# A nanobody at the strand and helix of a PVC-group toxin

A phenylalanine on a helix near the C-terminus stood out at this site, beside a strand rich in aliphatic side chains. The target was a toxin from the PVC group, possibly just one domain of it, and the binder was a nanobody of 123 residues.

Target sequence: MKKVFDWNNAKNKKLIKERHISFEAVVSLIESGNIIALVTGKGKYAHQKQFIVELNRYIYVIPFVEDEKKIFLKTIIPSRRLTKKFLSGGTGHEKI

Starting nanobody: QVQLQESGGGLVQAGGSLRLTCALSERTFQMAANGWFRQPPGKEREFVASLKVFNGRTHYTDSVKGRFTISRDNAENTLYLQMNSLKTEDTAVYYCAAGRSRNPRYPSSYYYWGQGTQVTVSS

Here is the predicted structure of the unmutated complex.
């Protein structure tokens, strides 16, 4: 049973205007399995989760909440720190 | 922070079985894919198997299909490689890895690696 994605439409319009990125574009990445990581809150905050995705060579954090039927996306946050971590060069453990 | 540690390697006769275990230390930051790679003596590291964490989809290199099974226990935060019908050419150091789900056959898709466990298959 696949969950339905939802969001605040006014927030989506603001994200498109100010950042040129939409919840629709993020959902397309998630549904195609192009996710880098999932972050789950600790303890009583375990319901507060974040998708980590790459779009246009930059890393974004997408906070969300979910129930049995729906995933509600809160916002789309660019992350310089995760961009450096996941898109800059190799690590000491990953040199080939 | 994500740390991976392999165990379960050892010496086994051809035709035998081993199960490799990979303990993943971080429960709140989960990479989208897990993989197993191996480095045979005198050769480059090669892809063995991958698992996409969020849909369960698996991929195997041709030489291990039907003999090896990758699986994950999410409750124990543990990745497994069940190796059956082992052959001498399966002798290698085996590495578990965690990374992104795109291009899971390539080492560059993986950001975190274990230190490796030796598997030796004797005839």
């Amino acid at each position: 049973m696949k969950k339905v994605f939802d969001w605040n439409n006014a927030k989506n319009k603001k994200l498109i205007k100010e950042r040129h990125i939409s919840f629709e574009a993020v959902v397309s990445l998630i549904e195609s399995g192009n996710i880098i990581a999932l972050v789950t809150g600790k303890g009583k905050y375990a319901h507060q989760k974040q998708f980590i995705v790459e779009l246009n060579r930059y890393i974004y954090v997408i906070p969300f909440v979910e129930d049995e039927k729906k995933i509600f996306l809160k916002t789309i946050i660019p992350s310089r720190r995760l961009t450096k971590k996941f898109l800059s060069g190799g690590t000491g453990h990953e040199k080939i | 922070q994500v740390q991976l540690q392999e165990s379960g390697g050892g010496l086994v006769q051809a035709g035998g079985s081993l199960r490799l275990t990979c303990a993943l230390s971080e429960r709140t930051f989960q990479m989208a894919a897990n993989g197993w790679f191996r480095q045979p003596p005198g050769k480059e590291r090669e892809f063995v198997a991958s698992l996409k964490v969020f849909n369960g989809r698996t991929h195997y290199t041709d030489s291990v299909k039907g003999r090896f099974t990758i699986s994950r226990d999410n409750a124990e935060n543990t990745l497994y490689l069940q190796m059956n019908s082992l052959k001498t050419e399966d002798t290698a150091v085996y590495y578990c890895a965690a990374g992104r789900s795109r291009n899971p056959r390539y080492p560059s898709s993986y950001y975190y690696w274990g230190q490796g466990t030796q598997v030796t298959v004797s005839s």

All structures and binding effects here were computed, and would need confirming by experiment. Numbering is sequential along each chain, with no antibody scheme applied.

In the starting model, the nanobody's CDR1 ran along the target strand, with T28, Q30 and A32 making backbone hydrogen bonds to target T40, L38 and I36, respectively. In CDR2, F54 rested on target I35 and L38. In CDR3, R100 and R102 formed salt bridges with target E54, while Y111 met the helix phenylalanine, F86. Each mutant was built on the best design so far, called the template, and compared with it.

## Mutant 1: positions 28 and 29

In silico, T to N at position 28 with F to I at position 29 should raise affinity for the target. N28 kept the backbone pairing with target T40 and the packing on K42, and its amide added a hydrogen bond to the T40 backbone. F29 had reached target A37, V39 and F86, whereas I29 touched only V39. Elsewhere, binder M31 gained target A37, and binder S101 paired with the backbone of target I35. A closer fit along the strand may have outweighed the lost ring. This mutant became the template, with both substitutions carried forward.

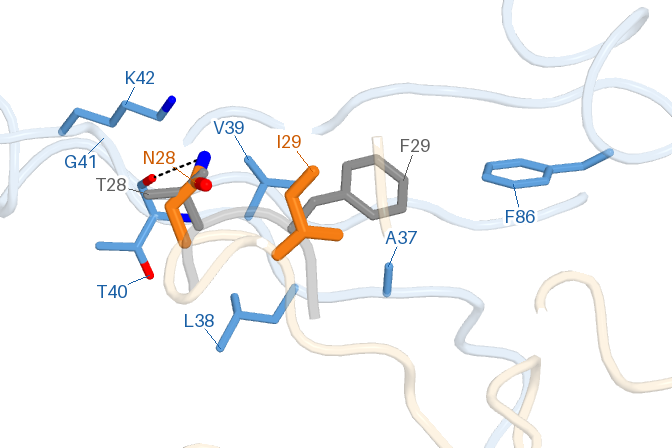
T28N and F29I near target V39, T40, K42 and F86, with old side chains in gray, new ones in orange and target residues in blue. Each close-up shows one of several predicted models, with close polar atoms joined by dashes; a bond that most other predictions lack is treated as absent in the text.

## Mutant 2: positions 28 and 30

N to Q at position 28 and Q to Y at position 30 gave a much worse predicted binder. The longer amide of Q28 lost the extra hydrogen bond to target T40. Y30 kept its backbone pairing and added packing on target L38 and T40, but that brought no net benefit.

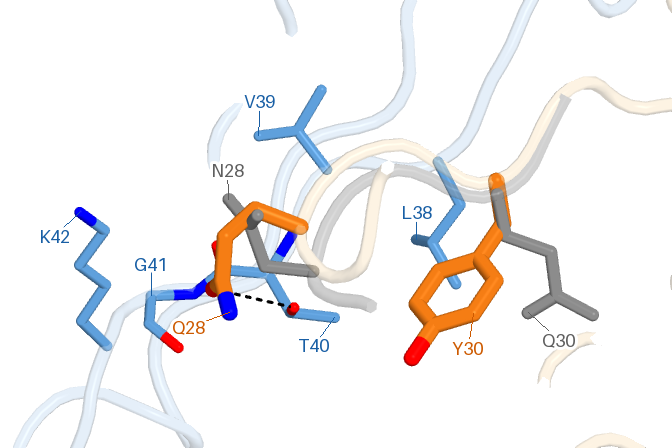
N28Q and Q30Y beside target L38, T40 and K42.

## Mutant 3: positions 102 and 111

R to N at position 102 with Y to F at position 111 left predicted binding about the same. In the template, R102 only grazed target N34, as did N102. F111 sat against target F86 just as the tyrosine had, suggesting that the hydroxyl was dispensable. The template was retained.

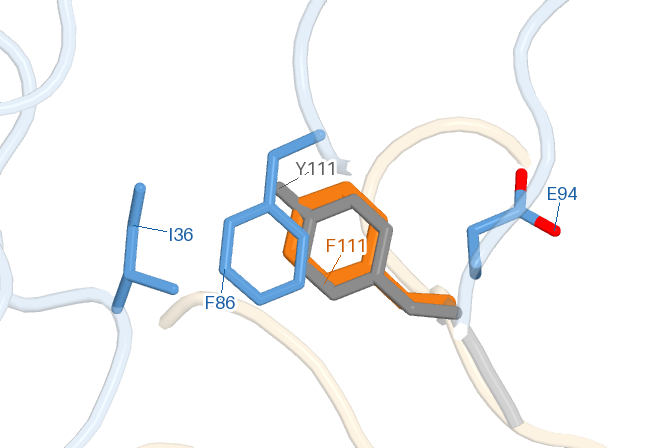
Y111F with target I36, F86 and E94.

## Mutant 4: positions 102 and 111

What R to S at position 102 and Y to P at position 111 produced in the model was weaker binding. S102 remained marginal to target N34, P111 still met F86, and binder N28 even gained a hydrogen bond to the G41 backbone. These contacts did not explain the decline, though proline offers less surface than tyrosine and constrains the backbone.

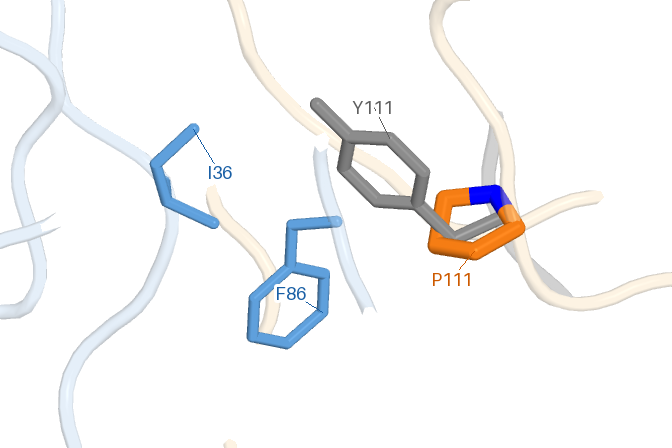
Y111P with target I36 and F86.

## Mutant 5: positions 28 and 30

Bearing T in place of N at position 28 and H in place of Q at position 30, the nanobody was predicted to bind less strongly. H30 preserved the backbone bond to target L38. Restoring threonine removed the extra hydrogen bond to target T40, a plausible cost, although the histidine may have contributed.

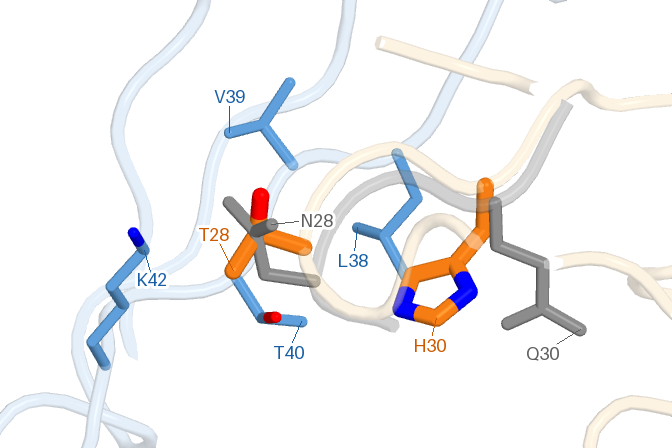
N28T and Q30H along target L38, T40 and K42.

## Mutant 6: positions 54 and 111

In silico, F to L at position 54 with Y to L at position 111 should lower affinity. Binder F54 had spanned target I35 and L38; leucine kept I35 but exchanged L38 for target F51. L111 stayed on target F86, while binder R100 lost its packing on E54. Leucine may cover these hydrophobic patches less well than a flat ring.

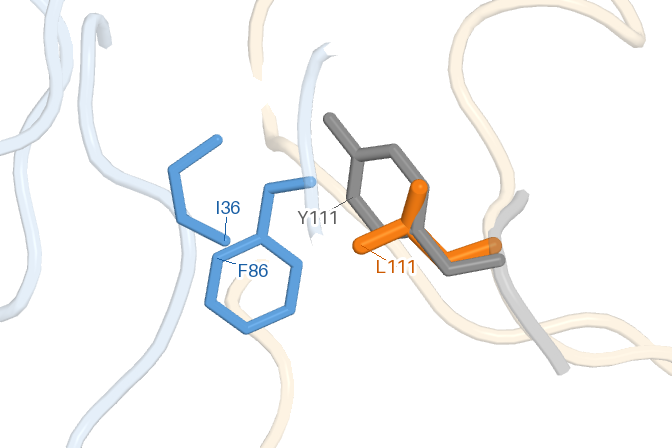
Y111L beside target I36 and F86.

## Mutant 7: positions 100 and 112

R to Y at position 100 and Y to V at position 112 made a far worse binder by prediction. Y100 still lay on target I36, but a neutral ring could not replace the salt bridge to E54. Binder Y112 had hydrogen bonded to target K85 and packed on K85 and F86, whereas valine found no stable contact. The nanobody shifted, and its S101 let go of target I35.

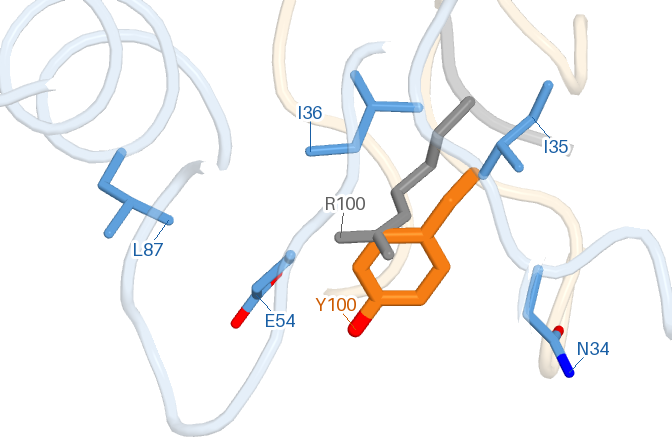
R100Y among target N34, I35, I36 and E54.

## Mutant 8: positions 30 and 32

Q to P at position 30 with A to P at position 32 sharply weakened predicted binding. No reliable bound arrangement emerged. Both original residues had paired with the target backbone, at L38 and I36. Proline lacks an amide hydrogen and fits poorly into paired strands, which probably accounted for the loss.

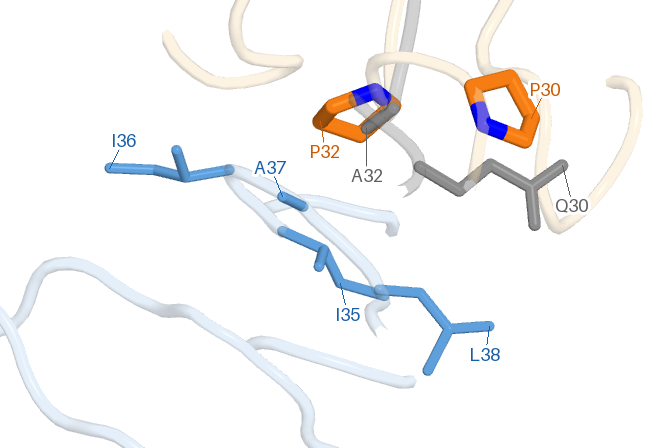
A32P and Q30P along target I35, I36, A37 and L38.

## Mutant 9: positions 30 and 99

The predicted result of Q to Y at position 30 and G to Y at position 99 was much weaker binding. Y30 again packed on target L38. Binder G99 had just brushed target I36, and tyrosine made no lasting contact in its place. The binder moved, its M31 left I36, and its S101 lost backbone pairing with I35, perhaps because a new ring could not be accommodated.

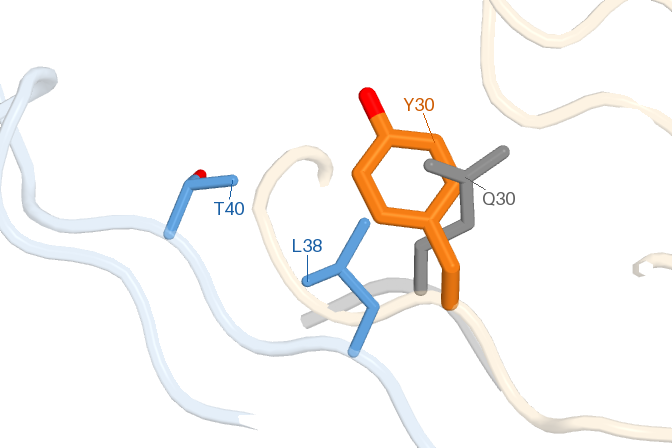
Q30Y with target L38 and T40.

## Mutant 10: positions 54 and 111

With F to L at position 54 and Y to M at position 111, the nanobody was expected to bind less strongly. L54 touched only target I35, while M111 remained on F86. Binder R100 lost its packing on target E54, and binder Y112 its hydrogen bond to K85. As in mutant 6, hydrophobicity alone seemed an inadequate replacement for the two rings.

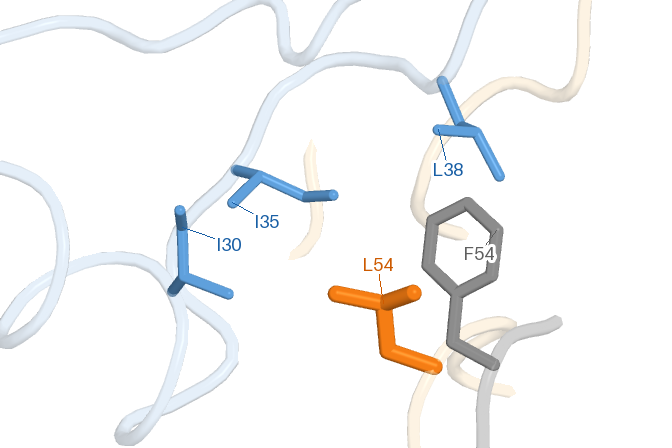
F54L near target I30, I35 and L38.

## Mutant 11: positions 101 and 111

In silico, S to G at position 101 with Y to N at position 111 should reduce affinity. S101 had hydrogen bonded to the backbone of target G33 and I35; here glycine held no steady contact. N111 still met target F86, though a small polar amide is a poor partner for a phenyl ring. Binder F54 gained target A37 without rescuing the mutant.

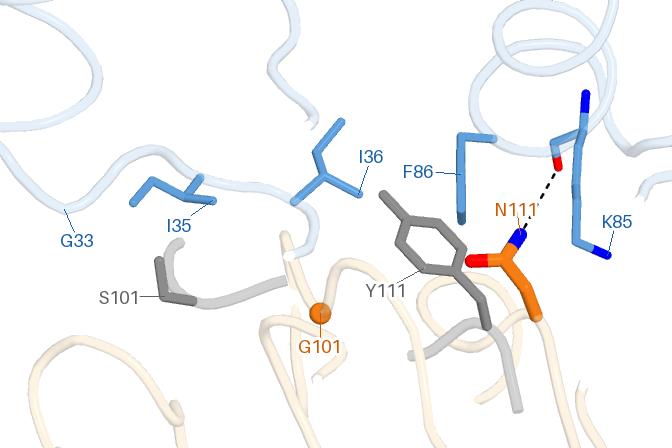
Y111N and S101G with target G33, I35, I36 and F86.

## Mutant 12: positions 28 and 54

N to T at position 28 and F to W at position 54 yielded a much worse modelled binder. T28 again lacked the extra bond to target T40. W54 covered target I35 and L38 as phenylalanine had, while binder R100 lost packing on E54. Such modest changes did not fully explain so large a drop.

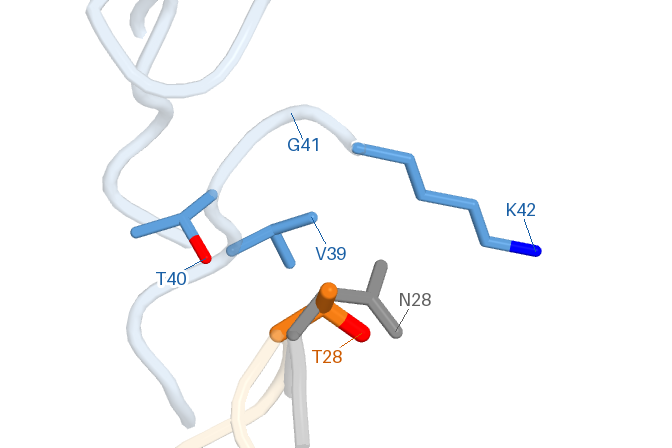
N28T beside target T40, G41 and K42.

## Mutant 13: positions 31 and 101

M to K at position 31 with S to M at position 101 greatly weakened computed binding. The model could not place the nanobody with confidence. M31 had lain on target I36 and A37, a greasy surface ill suited to a charge. Methionine at 101 also put bulk where a small serine had approached the target backbone. Either could have been responsible.

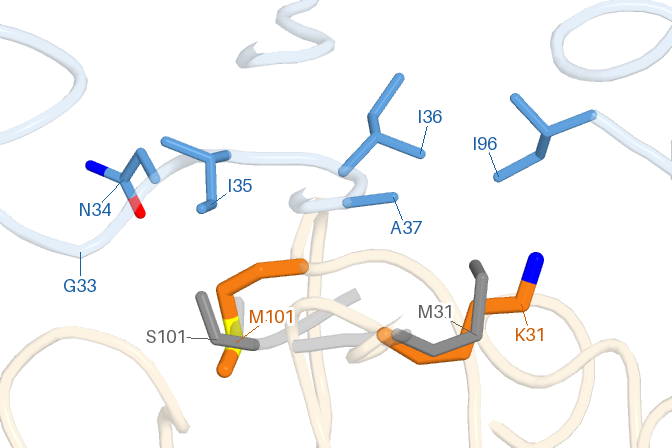
S101M and M31K around target G33, I35, I36 and A37.

## Mutant 14: positions 54 and 100

What F to Y at position 54 and R to K at position 100 produced was far weaker predicted binding. Y54 kept the packing and added a hydrogen bond to the backbone of target L38. K100 stayed on target I36 but lost E54, and the binder shifted. Positive charge alone apparently could not replace the reach and geometry of arginine's guanidinium.

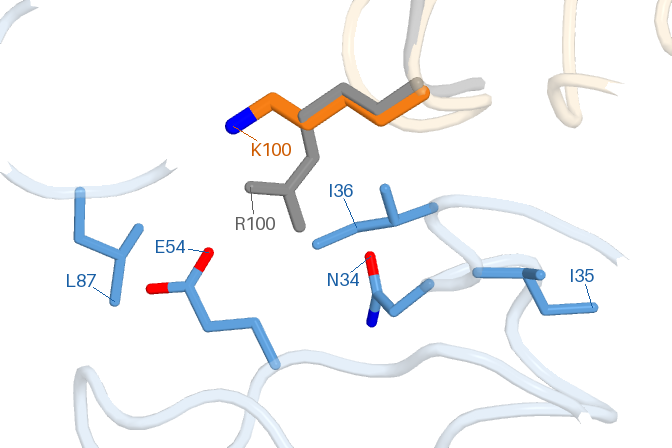
R100K with target I35, I36 and E54.

## Mutant 15: positions 99 and 101

Bearing G to Y at position 99 and S to I at position 101, the nanobody was predicted to bind much less strongly. No credible docking geometry remained. Both small residues had sat close to the target, G99 by I36 and S101 by G33 and I35, so crowding was a likely cause.

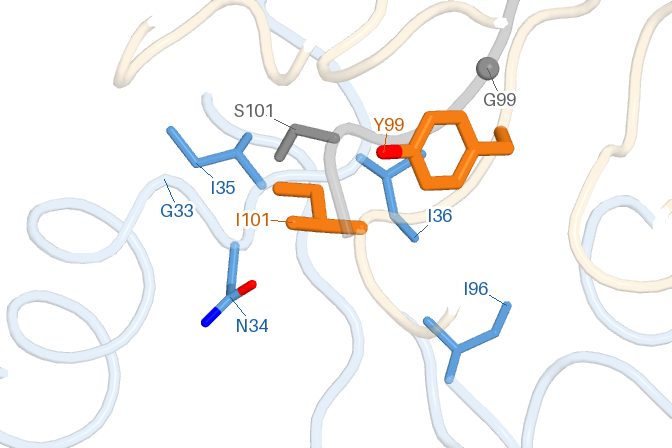
S101I and G99Y near target G33, I35 and I36.

## Mutant 16: positions 111 and 112

In silico, Y to P at position 111 with Y to G at position 112 should lower affinity severely. P111 scarcely reached target F86, and G112 lost the tyrosine's hold on K85 and F86. The binder moved, shedding contacts at target I35, I36 and E54. The tyrosine pair may therefore have braced the wider interface against the helix.

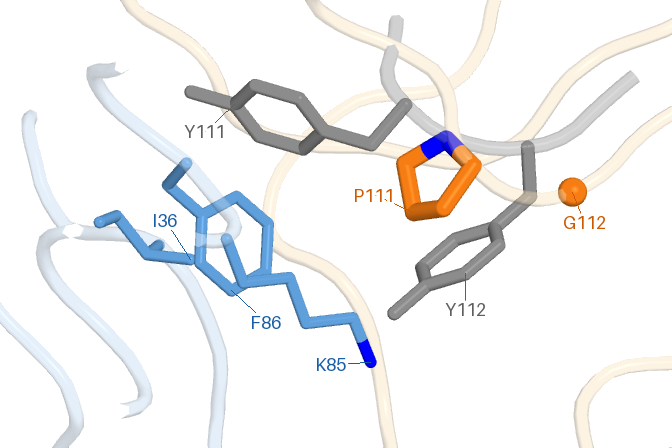
Y111P and Y112G opposite target K85 and F86.

## Mutant 17: positions 32 and 111

A to G at position 32 and Y to L at position 111 gave a worse predicted binder. G32 kept its backbone bond to target I36 but, without the methyl group, lost packing on I35 and I36. L111 still touched F86. Binder I29 also lost target V39, R100 its packing on E54, and Y112 its hydrogen bond to K85, suggesting a general loosening.

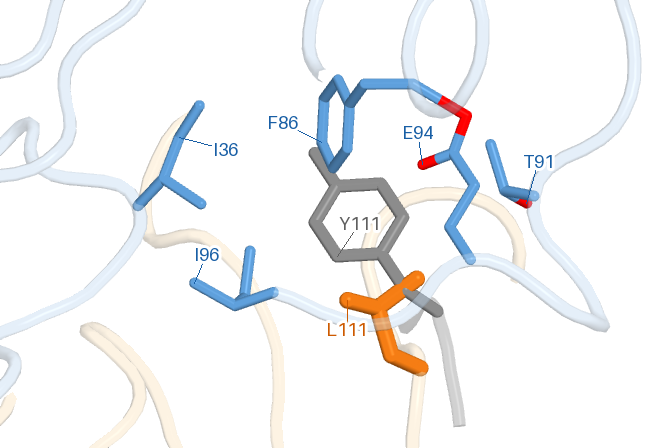
Y111L with target I36, F86, T91 and E94.

## Mutant 18: positions 28 and 54

N to Q at position 28 with F to T at position 54 weakened binding in the model. Q28 again missed the extra bond to target T40. T54 reached target I35 but was apparently too small to cover L38 as well, and the nanobody changed position.

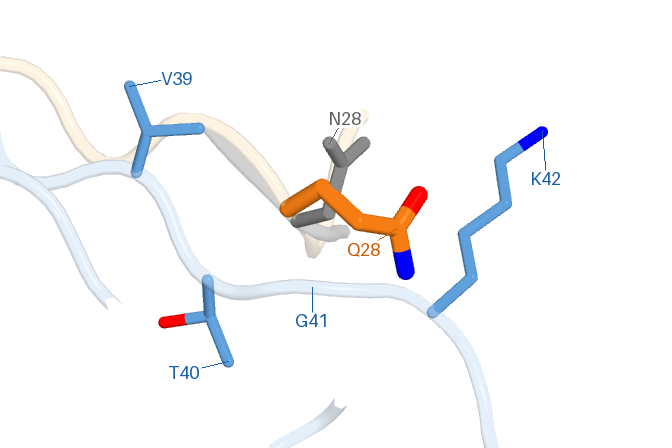
N28Q beside target T40, G41 and K42.

## Mutant 19: positions 30 and 101

The predicted result of Q to D at position 30 and S to G at position 101 was tighter binding. D30 kept the backbone bond to target L38. G101 gave up the serine's side-chain hydrogen bonds but, unlike in mutant 11, stayed paired with target I35. The nanobody shifted: its N28 gained a hydrogen bond to the target G41 backbone, and its K52 bonded to the S32 backbone and packed on G33. Binder R100 lost packing on E54 but kept the salt bridge. The new seating may explain the gain, though neither substitution could be credited alone. This mutant became the template.

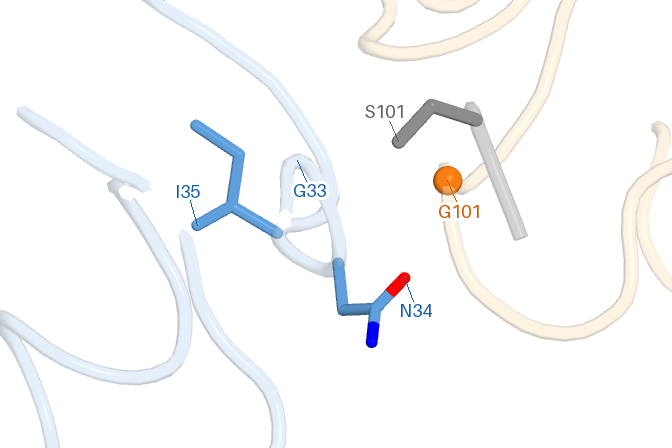
S101G beside target G33, N34 and I35.

## The final design

Mutant 19 was the best overall, carrying T to N at position 28, F to I at 29, Q to D at 30 and S to G at 101. Its interface was modelled with confidence, and its predicted binding was far better than that of the starting nanobody.

Final sequence: QVQLQESGGGLVQAGGSLRLTCALSERNIDMAANGWFRQPPGKEREFVASLKVFNGRTHYTDSVKGRFTISRDNAENTLYLQMNSLKTEDTAVYYCAAGRGRNPRYPSSYYYWGQGTQVTVSS

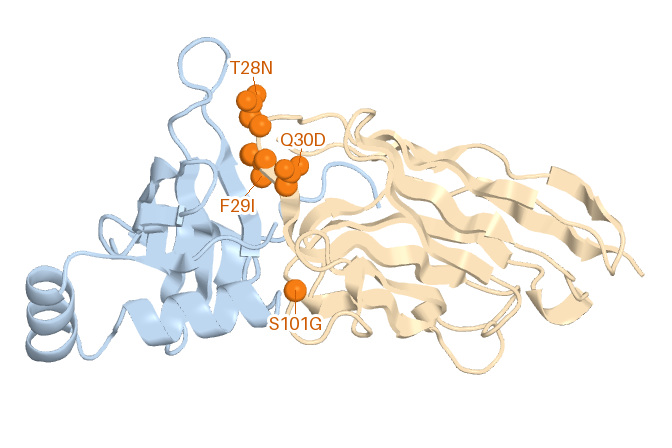
The final complex, with the target in pale blue, the nanobody in pale orange and side chains that differ from the start as orange spheres.

## What this target wants

Because substitutions came in pairs, preferences at single positions remain inferences. The predictions favored a CDR1 that paired with the target strand through binder positions 28, 30 and 32. Asparagine suited position 28, reaching the backbone of target T40 and G41. Isoleucine at 29, methionine at 31 and alanine at 32 supplied hydrophobic packing, and aspartate at 30 accompanied an improvement.

In CDR2, they favored phenylalanine at 54 across target I35 and L38, while binder K52 and N55 provided hydrogen bonds around target S32. In CDR3, they favored arginine at 100 for target E54, flanked by glycine at 99 and glycine or serine at 101. Position 111 did best with tyrosine or phenylalanine against target F86, and position 102 tolerated asparagine. Mutants replacing Y112 fared badly, although it made no steady contact in the final model.

The predictions argued against proline in the paired stretch of CDR1, tyrosine at 30, a charge at 31, bulk at 99 or 101, and any replacement tried at 54 or 100. Added contacts were no guarantee of improvement, and the best predicted binders preserved both the strand pairing and the arginine salt bridge.